Interviewer: The target is an Rpn family recombination-promoting nuclease/putative transposase from Holdemanella.

Target sequence: MRSANLLNDFAFKYVFGEDCKEANDALKSLLTVFLERKVNHVIVKNSEMVKDYSKMKNSRLNLLVEFDDQTTVDLEMQLRQTKDHLPNRFNYYLARLHGSQDMEGKSYSQLKETIVMIFFNLILVDDDEICSTFTMRKWSGIPFVKESEDCMKLITVEMPKVDLKKPLSDMNEQEKMIYYFLNCHKGMDDSKIKVMIESDGMIQMLEKRVETISDDRWKKIIEDFRKLHENDDVSI

Starting nanobody, numbered sequentially along the chain: EVKLVESGGGLVQPGGSLRLSCAASGSLLGYFAIGWYRQTPGKQRDLVADIVLGSLTYYGDSVKGRFTISRDNTKNTVYLQMNSLKPEDTAVYYCYGDVAFEGEYWGQGTQVTVSS

Computed backbone of the complex, before any changes:
């Protein structure tokens, strides 16, 4: 039935990025879990690009999300090892996005919060932290501005750090969502997915969003992914 | 049709306790968020407490440590245990639900009055 999981960046962008109530609710769930704060309302700023993959051929596959009228998040998927200097690339994205705000006639106290959030299918830092927030600090670690006032953040989610073998009762909400991303294509054939779909409200919401995508739409998503990645035959 | 029905409001002395109940139509698992807001005359509704994604709890700053939100999925009911009540807790308390794929719903409200 399902031919891809949410490590497929086209599938990820479609599930979370369409401008409909089901996708918005799924996106609110993702942001609430990984920002560790309640997200009430979301607007996907590049939703038209999500609907028409052929127009995205030469563009970055990201979700640009504004929420609660105060914060902009650039959601990125980094699935593969690369020779590219990833920290410099994502710092560049953050700087460009934050610097793109129209400040003509405005005080700098009016700057809105800007976040680049990247889901990695690789390990960046040799520690146990799955989700990390990076801000400007002195070399001693003292923050330049207190956290509640910091308007530039880089957030990394290192998905391979999740122990997929541990029981669901030992998983927090971040770990459950990552498990779902990695295994949702298995459906009821995965015992943890089955239990979560039956009893976990967050995962039920994600699954209901995934179920709204027709088989024809899934075939198109997979075809478009294969066309863009002709020599990258990664089945997930 | 989504319905949220509050009960348990009333008059209580300072330092006392009350327990509010909100009976929800349909399964609580269908709610992105369900909980309580309160409103005094002339002011906007303020968050008291809610349960988000079935397990994450959030409290307004003025009630942290005194109020506890909980739920019973078999009865589709959300509870607000209010301890150490103060006169400033006097308000109309509204049950609030953000129902996945449907939208936001409010109960009729129940009056809580804290006075000697």
């Amino acid at each position: 039935m399902r031919s891809a999981n949410l490590l497929n960046d086209f599938a990820f962008k479609y599930v979370f990025g369409e401008d409909c109530k089901e996708a918005n609710d799924a996106l609110k769930s993702l942001l609430t879990v990984f920002l560790e704060r309640k997200v009430n309302h979301v607007i996907v700023k590049n939703s038209e690009m999500v609907k028409d993959y052929s127009k995205m051929k030469n563009s970055r596959l990201n979700l640009l999300v504004e929420f609660d009228d105060q914060t902009t998040v650039d959601l990125e998927m980094q699935l593969r090892q690369t020779k590219d200097h990833l920290p410099n690339r994502f710092n560049y994205y953050l700087a460009r996005l934050h610097g793109s705000q129209d400040m003509e006639g405005k005080s700098y106290s009016q700057l809105k919060e800007t976040i680049v959030m990247i889901f990695f299918n690789l390990i960046l830092v040799d520690d146990d932290e799955i989700c990390s927030t990076f801000t400007m600090r002195k070399w001693s670690g003292i923050p330049f501005v207190k956290e509640s006032e910091d308007c530039m953040k880089l957030i990394t989610v290192e998905m391979p750090k999740v122990d997929l073998k541990k029981p669901l009762s030992d998983m927090n909400e971040q770990e459950k969502m990552i498990y779902y991303f990695l295994n949702c294509h298995k459906g009821m054939d995965d015992s943890k997915i089955k239990v979560m779909i039956e009893s976990d409200g967050m995962i039920q919401m994600l699954e209901k969003r995934v179920e709204t995508i027709s088989d024809d739409r899934w075939k198109k998503i997979i075809e478009d992914f294969r066309k863009l990645h002709e020599n990258d035959d990664v089945s997930i | 049709e989504v319905k949220l029905v509050e009960s348990g409001g009333g008059l209580v002395q300072p330092g006392g306790s009350l327990r509010l109940s909100c009976a929800a139509s349909g399964s609580l698992l269908g709610y992105f968020a369900i909980g309580w807001y309160r409103q005094t005359p002339g002011k906007q509704r303020d968050l008291v407490a809610d349960i988000v994604l079935g397990s994450l709890t959030y409290y307004g700053d003025s009630v942290k440590g005194r109020f506890t939100i909980s739920r019973d999925n078999t009865k589709n009911t959300v509870y607000l245990q209010m301890n150490s009540l103060k006169p400033e807790d006097t308000a109309v308390y509204y049950c609030y639900g953000d129902v996945a794929f449907e939208g936001e719903y409010w109960g009729q409200g129940t009056q809580v009055t804290v006075s000697s």

Designer: All structures and binding outcomes here are computed, and none has been measured.

Interviewer: Assume the binder takes D to Y at position 50 and A to N at position 100. Is binding predicted to drop?

Designer: Yes, sharply. In the parent, our best design so far, D50 in CDR2 forms a salt bridge with target K38, and A100 in CDR3 rests against target M205. Tyrosine removes a charge and asparagine puts a polar group beside methionine. Either could matter, and the mutant finds no reliable binding position.

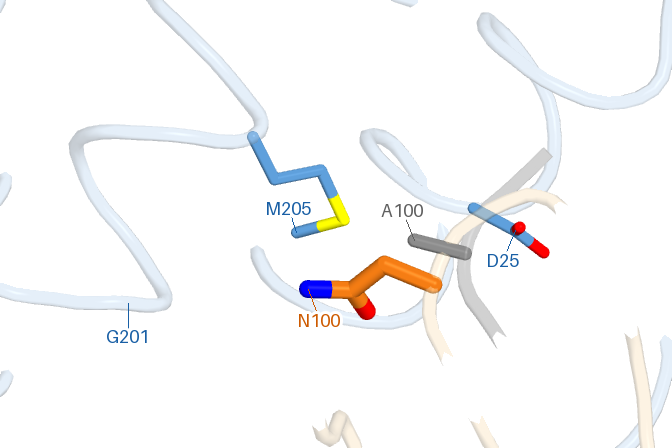
A to N at position 100 near target D25, G201 and M205, with the old side chain gray, the new one orange and target residues blue. In every panel, a dashed line is a polar contact in that particular model; a bond that most other predictions lack is treated as absent in the text.

Interviewer: Do L to W at position 53, D to L at 98 and G to Y at 103 improve the modelled fit?

Designer: No, predicted binding worsens greatly. The parent's L53 nestles against target S29, T32 and M202, its D98 pairs with target K21 and K28, and its G103 grazes K21. Added bulk or lost salt bridges may be responsible, but the mutant's placement is too uncertain to tell.

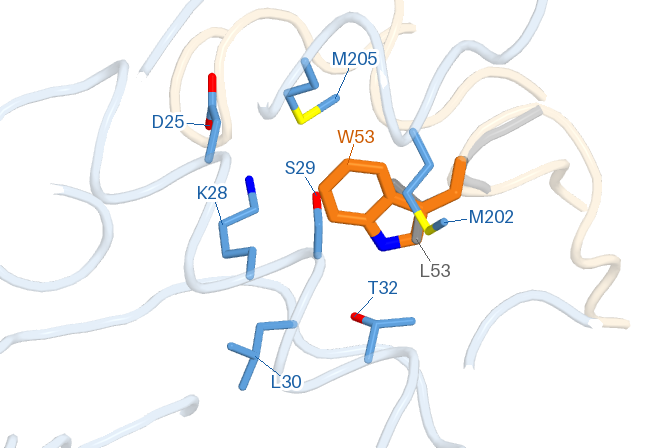
L to W at position 53, overlaid on the parent's pose, near target S29, T32 and M202.

Interviewer: Tell me whether G to S at position 54 gains or loses predicted affinity.

Designer: Neither; it is about unchanged. This CDR2 glycine has no consistent contact, and serine only brushes target G201. The parent stays.

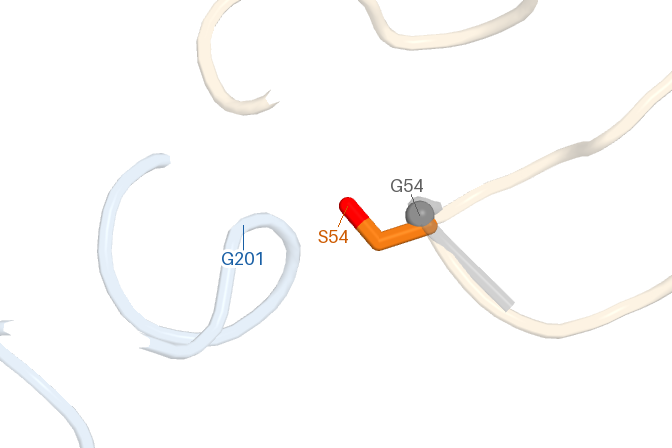
G to S at position 54 beside target G201.

Interviewer: If E to R at position 104 were the only difference from the parent, would predicted binding remain the same?

Designer: No, it would decrease. The binder's E104 only skims target H41, yet arginine leaves the docking uncertain. Reversing a charge near a lysine-bearing surface may be unfavorable, though that faint contact explains little.

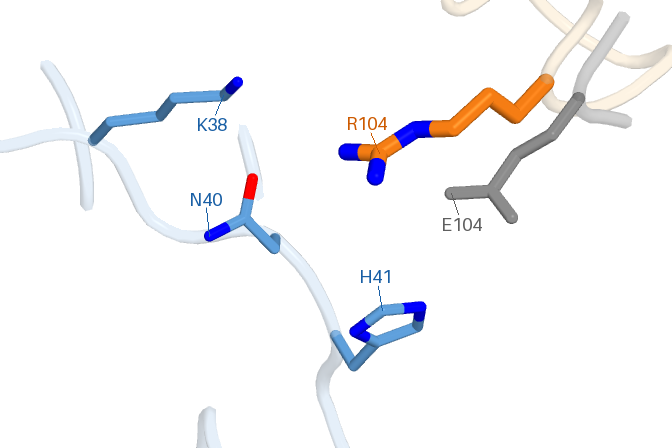
E to R at position 104 near target K38, N40 and H41.

Interviewer: Assess whether F to S at position 32, F to N at 101 and G to Q at 103 damage predicted binding.

Designer: They do, severely. The parent's F32 in CDR1 lies against target K28 and M205. Its F101 in CDR3 covers target E22, D25, M205 and K208, and its backbone hydrogen-bonds to D25. Losing both rings probably removes much buried surface, though position 103 may contribute too. No dependable pose remains.

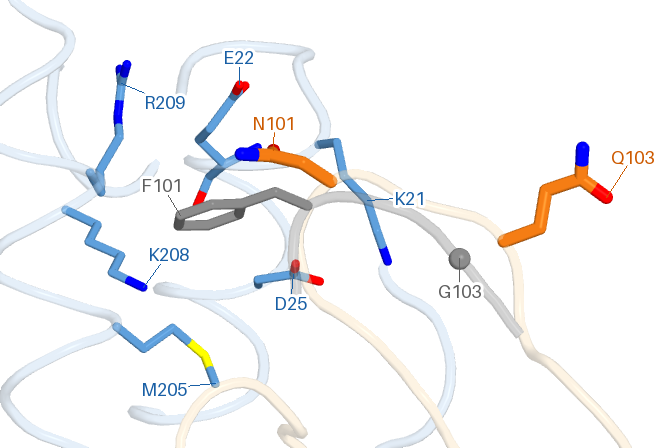
F to N at position 101 and G to Q at 103, overlaid on the parent's pose, near target K21, E22, D25 and M205.

Interviewer: Assume F to V at position 32, Y to Q at 58 and F to R at 101. Is binding predicted to drop?

Designer: Yes, steeply, with no convincing pose. Besides those two phenylalanines, the binder loses Y58, which leans on target loop residues R37 and K38. Rings can pack along the carbon stretches of charged side chains, and these replacements presumably do that less well.

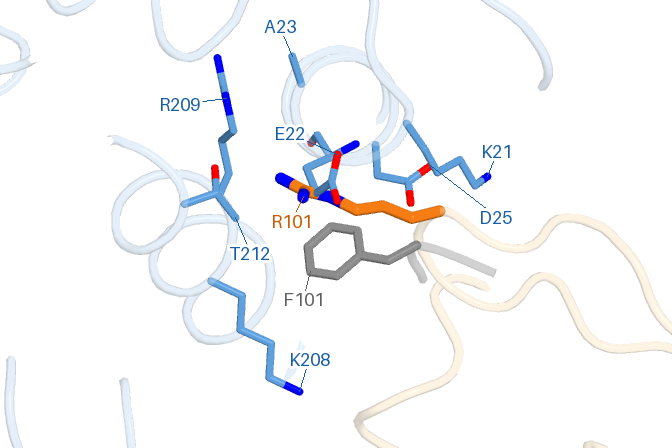
F to R at position 101, overlaid on the parent's pose, near target E22, D25 and K208.

Interviewer: Does F to P at position 32 alone improve the modelled fit?

Designer: No, predicted binding is far worse, and the binder cannot be placed confidently. So this position matters by itself. Proline probably cannot replace the ring against target K28 and M205, and it may also distort CDR1.

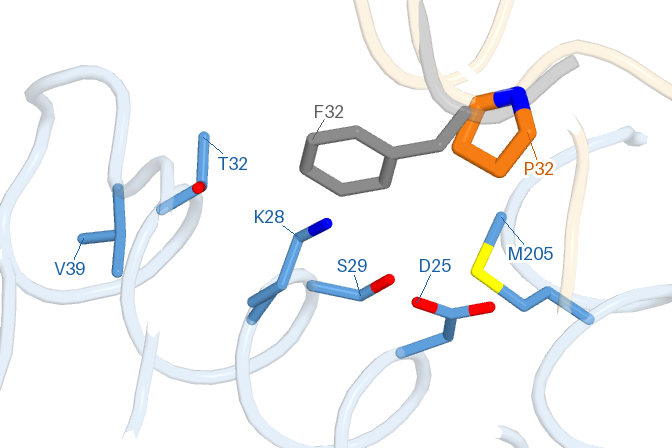
F to P at position 32, overlaid on the parent's pose, near target K28 and M205.

Interviewer: Tell me whether D to Y at position 50 with F to E at 101 gains or loses predicted affinity.

Designer: It loses a great deal, and its pose is unresolved. The binder gives up its salt bridge to target K38, while glutamate replaces a ring beside the target's acidic E22 and D25. Repulsion is plausible, but neither substitution is isolated.

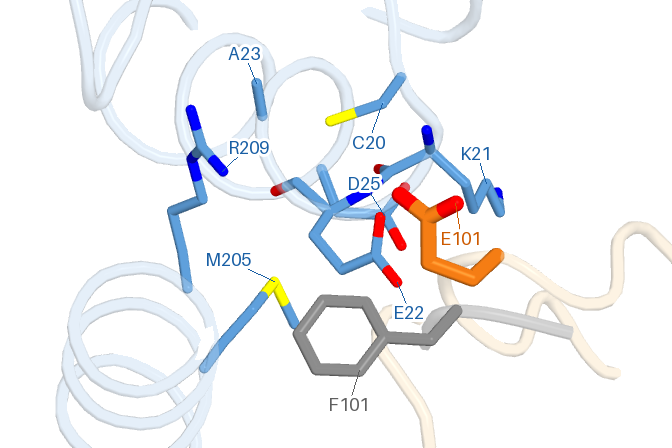
F to E at position 101, overlaid on the parent's pose, near target E22, D25 and M205.

Interviewer: If L to Q at position 29 and F to R at 32 were the only differences, would predicted binding hold?

Designer: No, it would fall a long way. The parent's L29 touches target Q204. Both hydrophobic CDR1 contacts turn polar, and arginine would bring positive charge toward target K28, although the mutant has no trustworthy pose to confirm that.

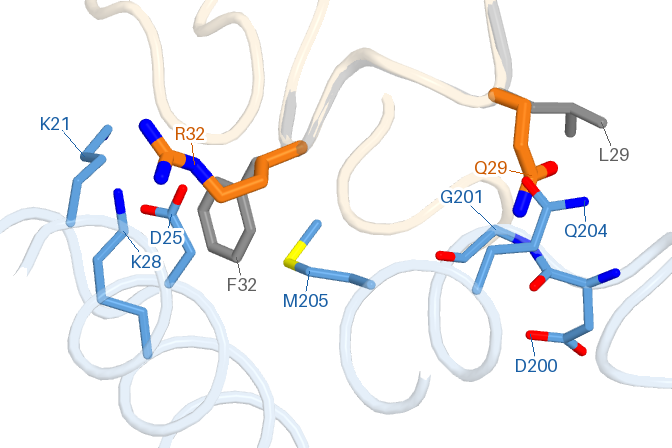
L to Q at position 29 and F to R at 32, overlaid on the parent's pose, near target K28, Q204 and M205.

Interviewer: Assess whether Y to F at position 58 with Y to M at 96 damages predicted binding.

Designer: It doesn't; binding is predicted to improve, and this mutant becomes the parent. The binder's F58 still lies against target R37 and K38, so the hydroxyl seems dispensable. Position 96 makes no regular contact before or after. The contacts don't explain the gain.

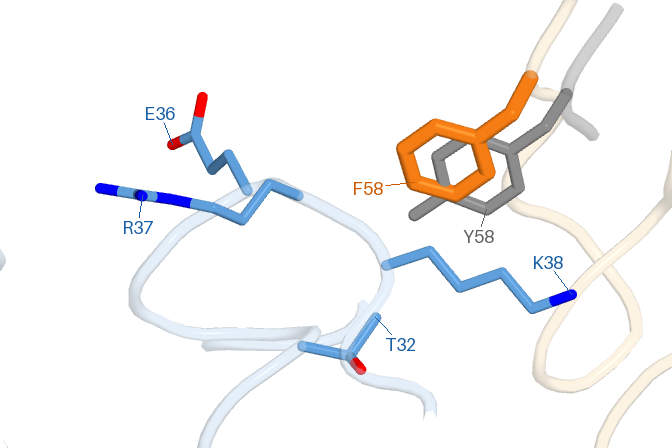
Y to F at position 58 beside target E36, R37 and K38.

Interviewer: Assume A to S at position 33, G to S at 54 and T to K at 57. Is binding predicted to drop?

Designer: No, it's predicted to rise, and all three carry forward. The binder's A33 only grazes target K38, whereas serine hydrogen-bonds to it. S54 brushes target G201, and position 57 stays out of contact. Elsewhere, binder L29 gains target G201 and binder L56 loses target E173. The hydrogen bond is a plausible cause, but is not tested alone.

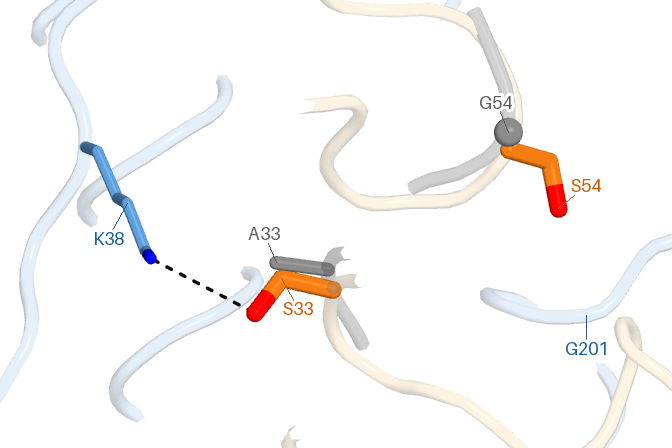
A to S at position 33 and G to S at 54, with target K38 and G201.

Interviewer: Does A to Y at position 100 improve the modelled fit?

Designer: Yes, predicted binding improves greatly, making this the new parent. Alanine reaches only target M205, while tyrosine spans M202 and M205. Flexible methionines pack well around aromatic rings, so it probably fills space left empty. The binder's F32 also trades target M205 for K38, and its L53 picks up target V33.

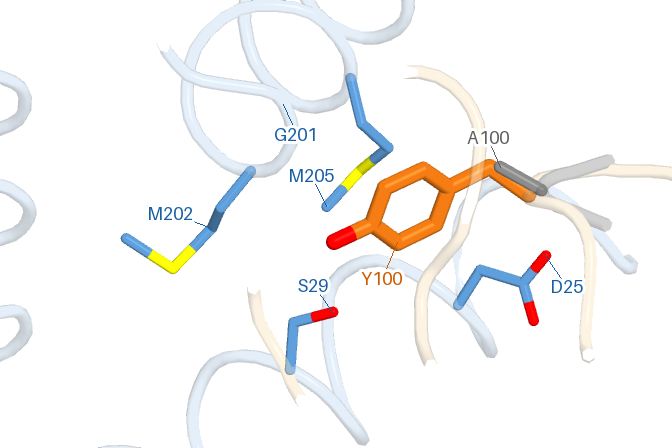
A to Y at position 100 beside target M202 and M205.

Interviewer: Tell me whether M to D at position 96 gains or loses predicted affinity.

Designer: Neither, so the parent keeps methionine. Neither residue makes lasting contact with the target, which may be why such different chemistry is tolerated.

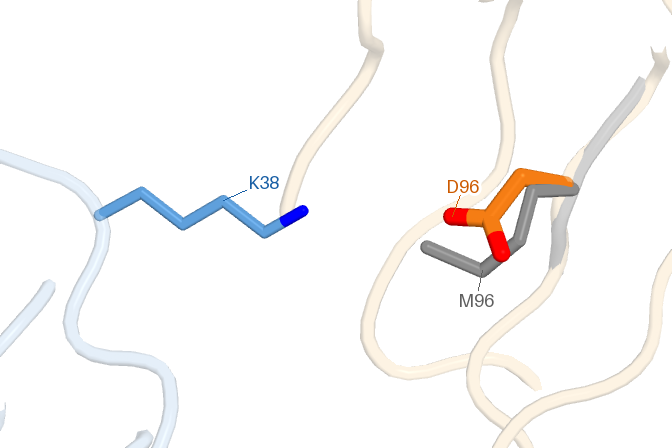
M to D at position 96, shown with target K38.

Interviewer: If L to F at position 29, F to L at 32 and S to D at 55 were the only differences, would predicted binding remain the same?

Designer: No, it would decrease. The binder's F29 keeps leucine's contacts with target S199 and G201. However, F32 reaches target K28, S29 and K38, while L32 meets D25 and K28. The parent's S55 hydrogen-bonds to target E173; aspartate loses contact, perhaps repelled, and binder S54 takes over the bond. Binder V52 shifts from target K38 to T32, and binder Y100 loses M202. The cost could be shared.

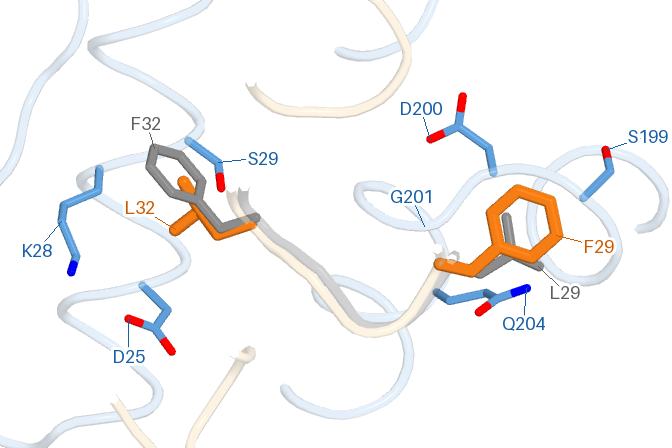
L to F at position 29 and F to L at 32, near target D25, K28, S199 and G201.

Interviewer: Assess whether L to R at position 56, V to A at 99 and Y to F at 100 damage predicted binding.

Designer: They do, badly, despite new contacts. The binder's L56 skims target T32, while arginine forms a salt bridge with target E173 and hydrogen-bonds to the backbone of V33. Binder position 99 stays marginal. F100 keeps both target methionines and adds D25 and G201, but binder F101 loses its packing against D25, and L53 loses V33. These shifts don't clearly explain so large a drop.

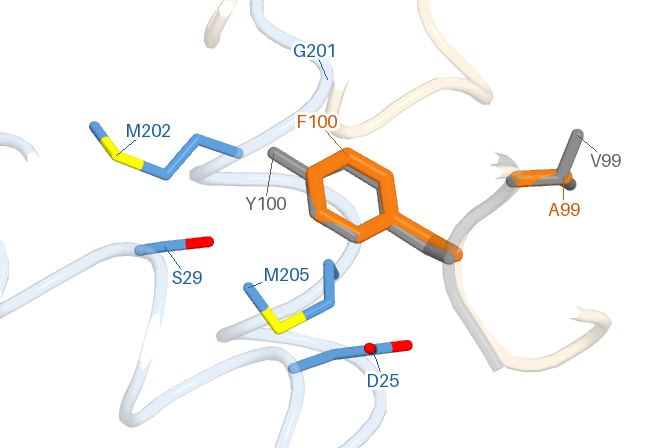
Y to F at position 100 and V to A at 99, near target D25, M202 and M205.

Interviewer: Assume only Y to F at position 100. Is binding predicted to drop?

Designer: No, it's predicted to stay about level, and the parent keeps tyrosine. Phenylalanine still covers target M202 and M205, though binder L53 loses target V33. The ring therefore seems to matter more than the hydroxyl, and the previous mutant's loss probably involves position 56, 99 or both.

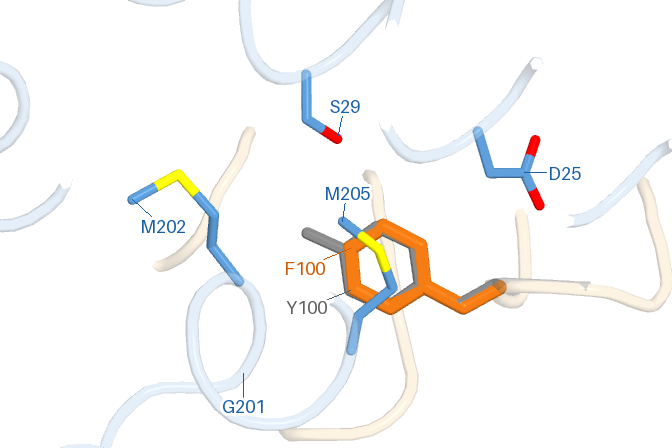
Y to F at position 100 beside target M202 and M205.

Interviewer: Do S to V at position 33 and G to H at 103 improve the modelled fit?

Designer: No, predicted binding is much worse, with no settled pose. Valine cannot make the binder's serine hydrogen bond to target K38, and histidine adds bulk where glycine just reaches target K21. Alanine at 33 also lacks that bond yet docks, so crowding at either position may contribute.

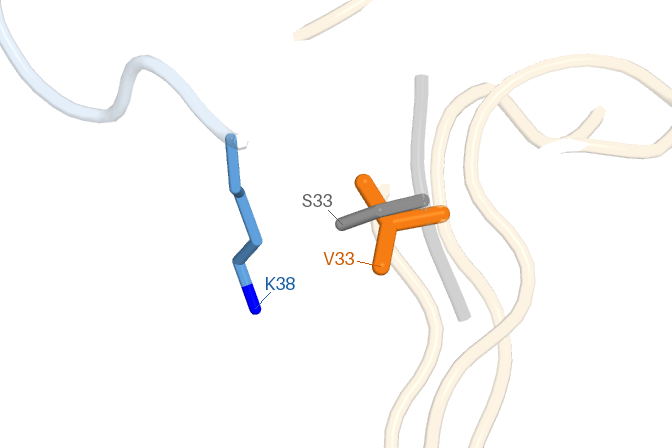
S to V at position 33 beside target K38.

Interviewer: Which design is best overall?

Designer: The mutant that introduces A to Y at position 100. It also carries A to S at 33, G to S at 54, T to K at 57, Y to F at 58 and Y to M at 96. Its interface is confidently modelled, and it is predicted to bind far better than the start.

Its sequence: EVKLVESGGGLVQPGGSLRLSCAASGSLLGYFSIGWYRQTPGKQRDLVADIVLSSLKFYGDSVKGRFTISRDNTKNTVYLQMNSLKPEDTAVYYCMGDVYFEGEYWGQGTQVTVSS

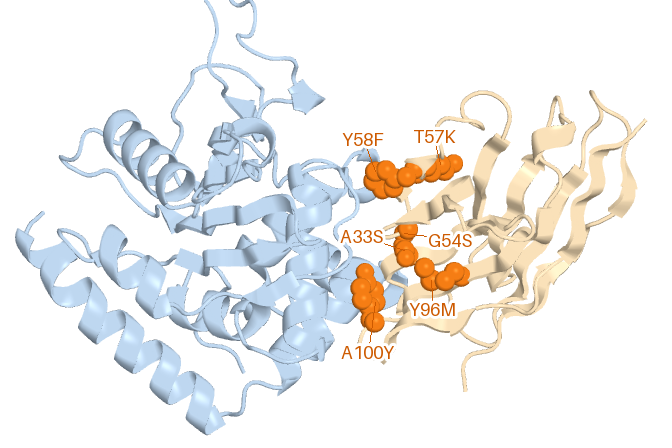
The whole final complex, with the target pale blue, the binder pale orange and side chains that differ from the start as orange spheres.

Interviewer: What does this target want from a binder?

Designer: The predictions favor aromatic rings against its helices. The clearest case is tyrosine or phenylalanine at binder position 100, over target M202 and M205. They also favor keeping F32 against target K28, and F101 across target E22, D25, M205 and K208, with L29 and L53 adding hydrophobic contact.

Target K38 is a second anchor, met by the binder's D50 salt bridge, S33 hydrogen bond and packing from F32, V52 and F58. Binder D98 pairs with target K28, and S55 hydrogen-bonds to target E173. Most of these are changed only in combination, if at all, so their individual value is less certain.

The predictions argue against proline at binder position 32 and arginine at 104. Every mutant that removes the ring at 32 or 101, loses the acid at 50 or 98, or enlarges G103 also fares worse, always with other substitutions apart from that proline. Positions 54 and 96 appear more forgiving.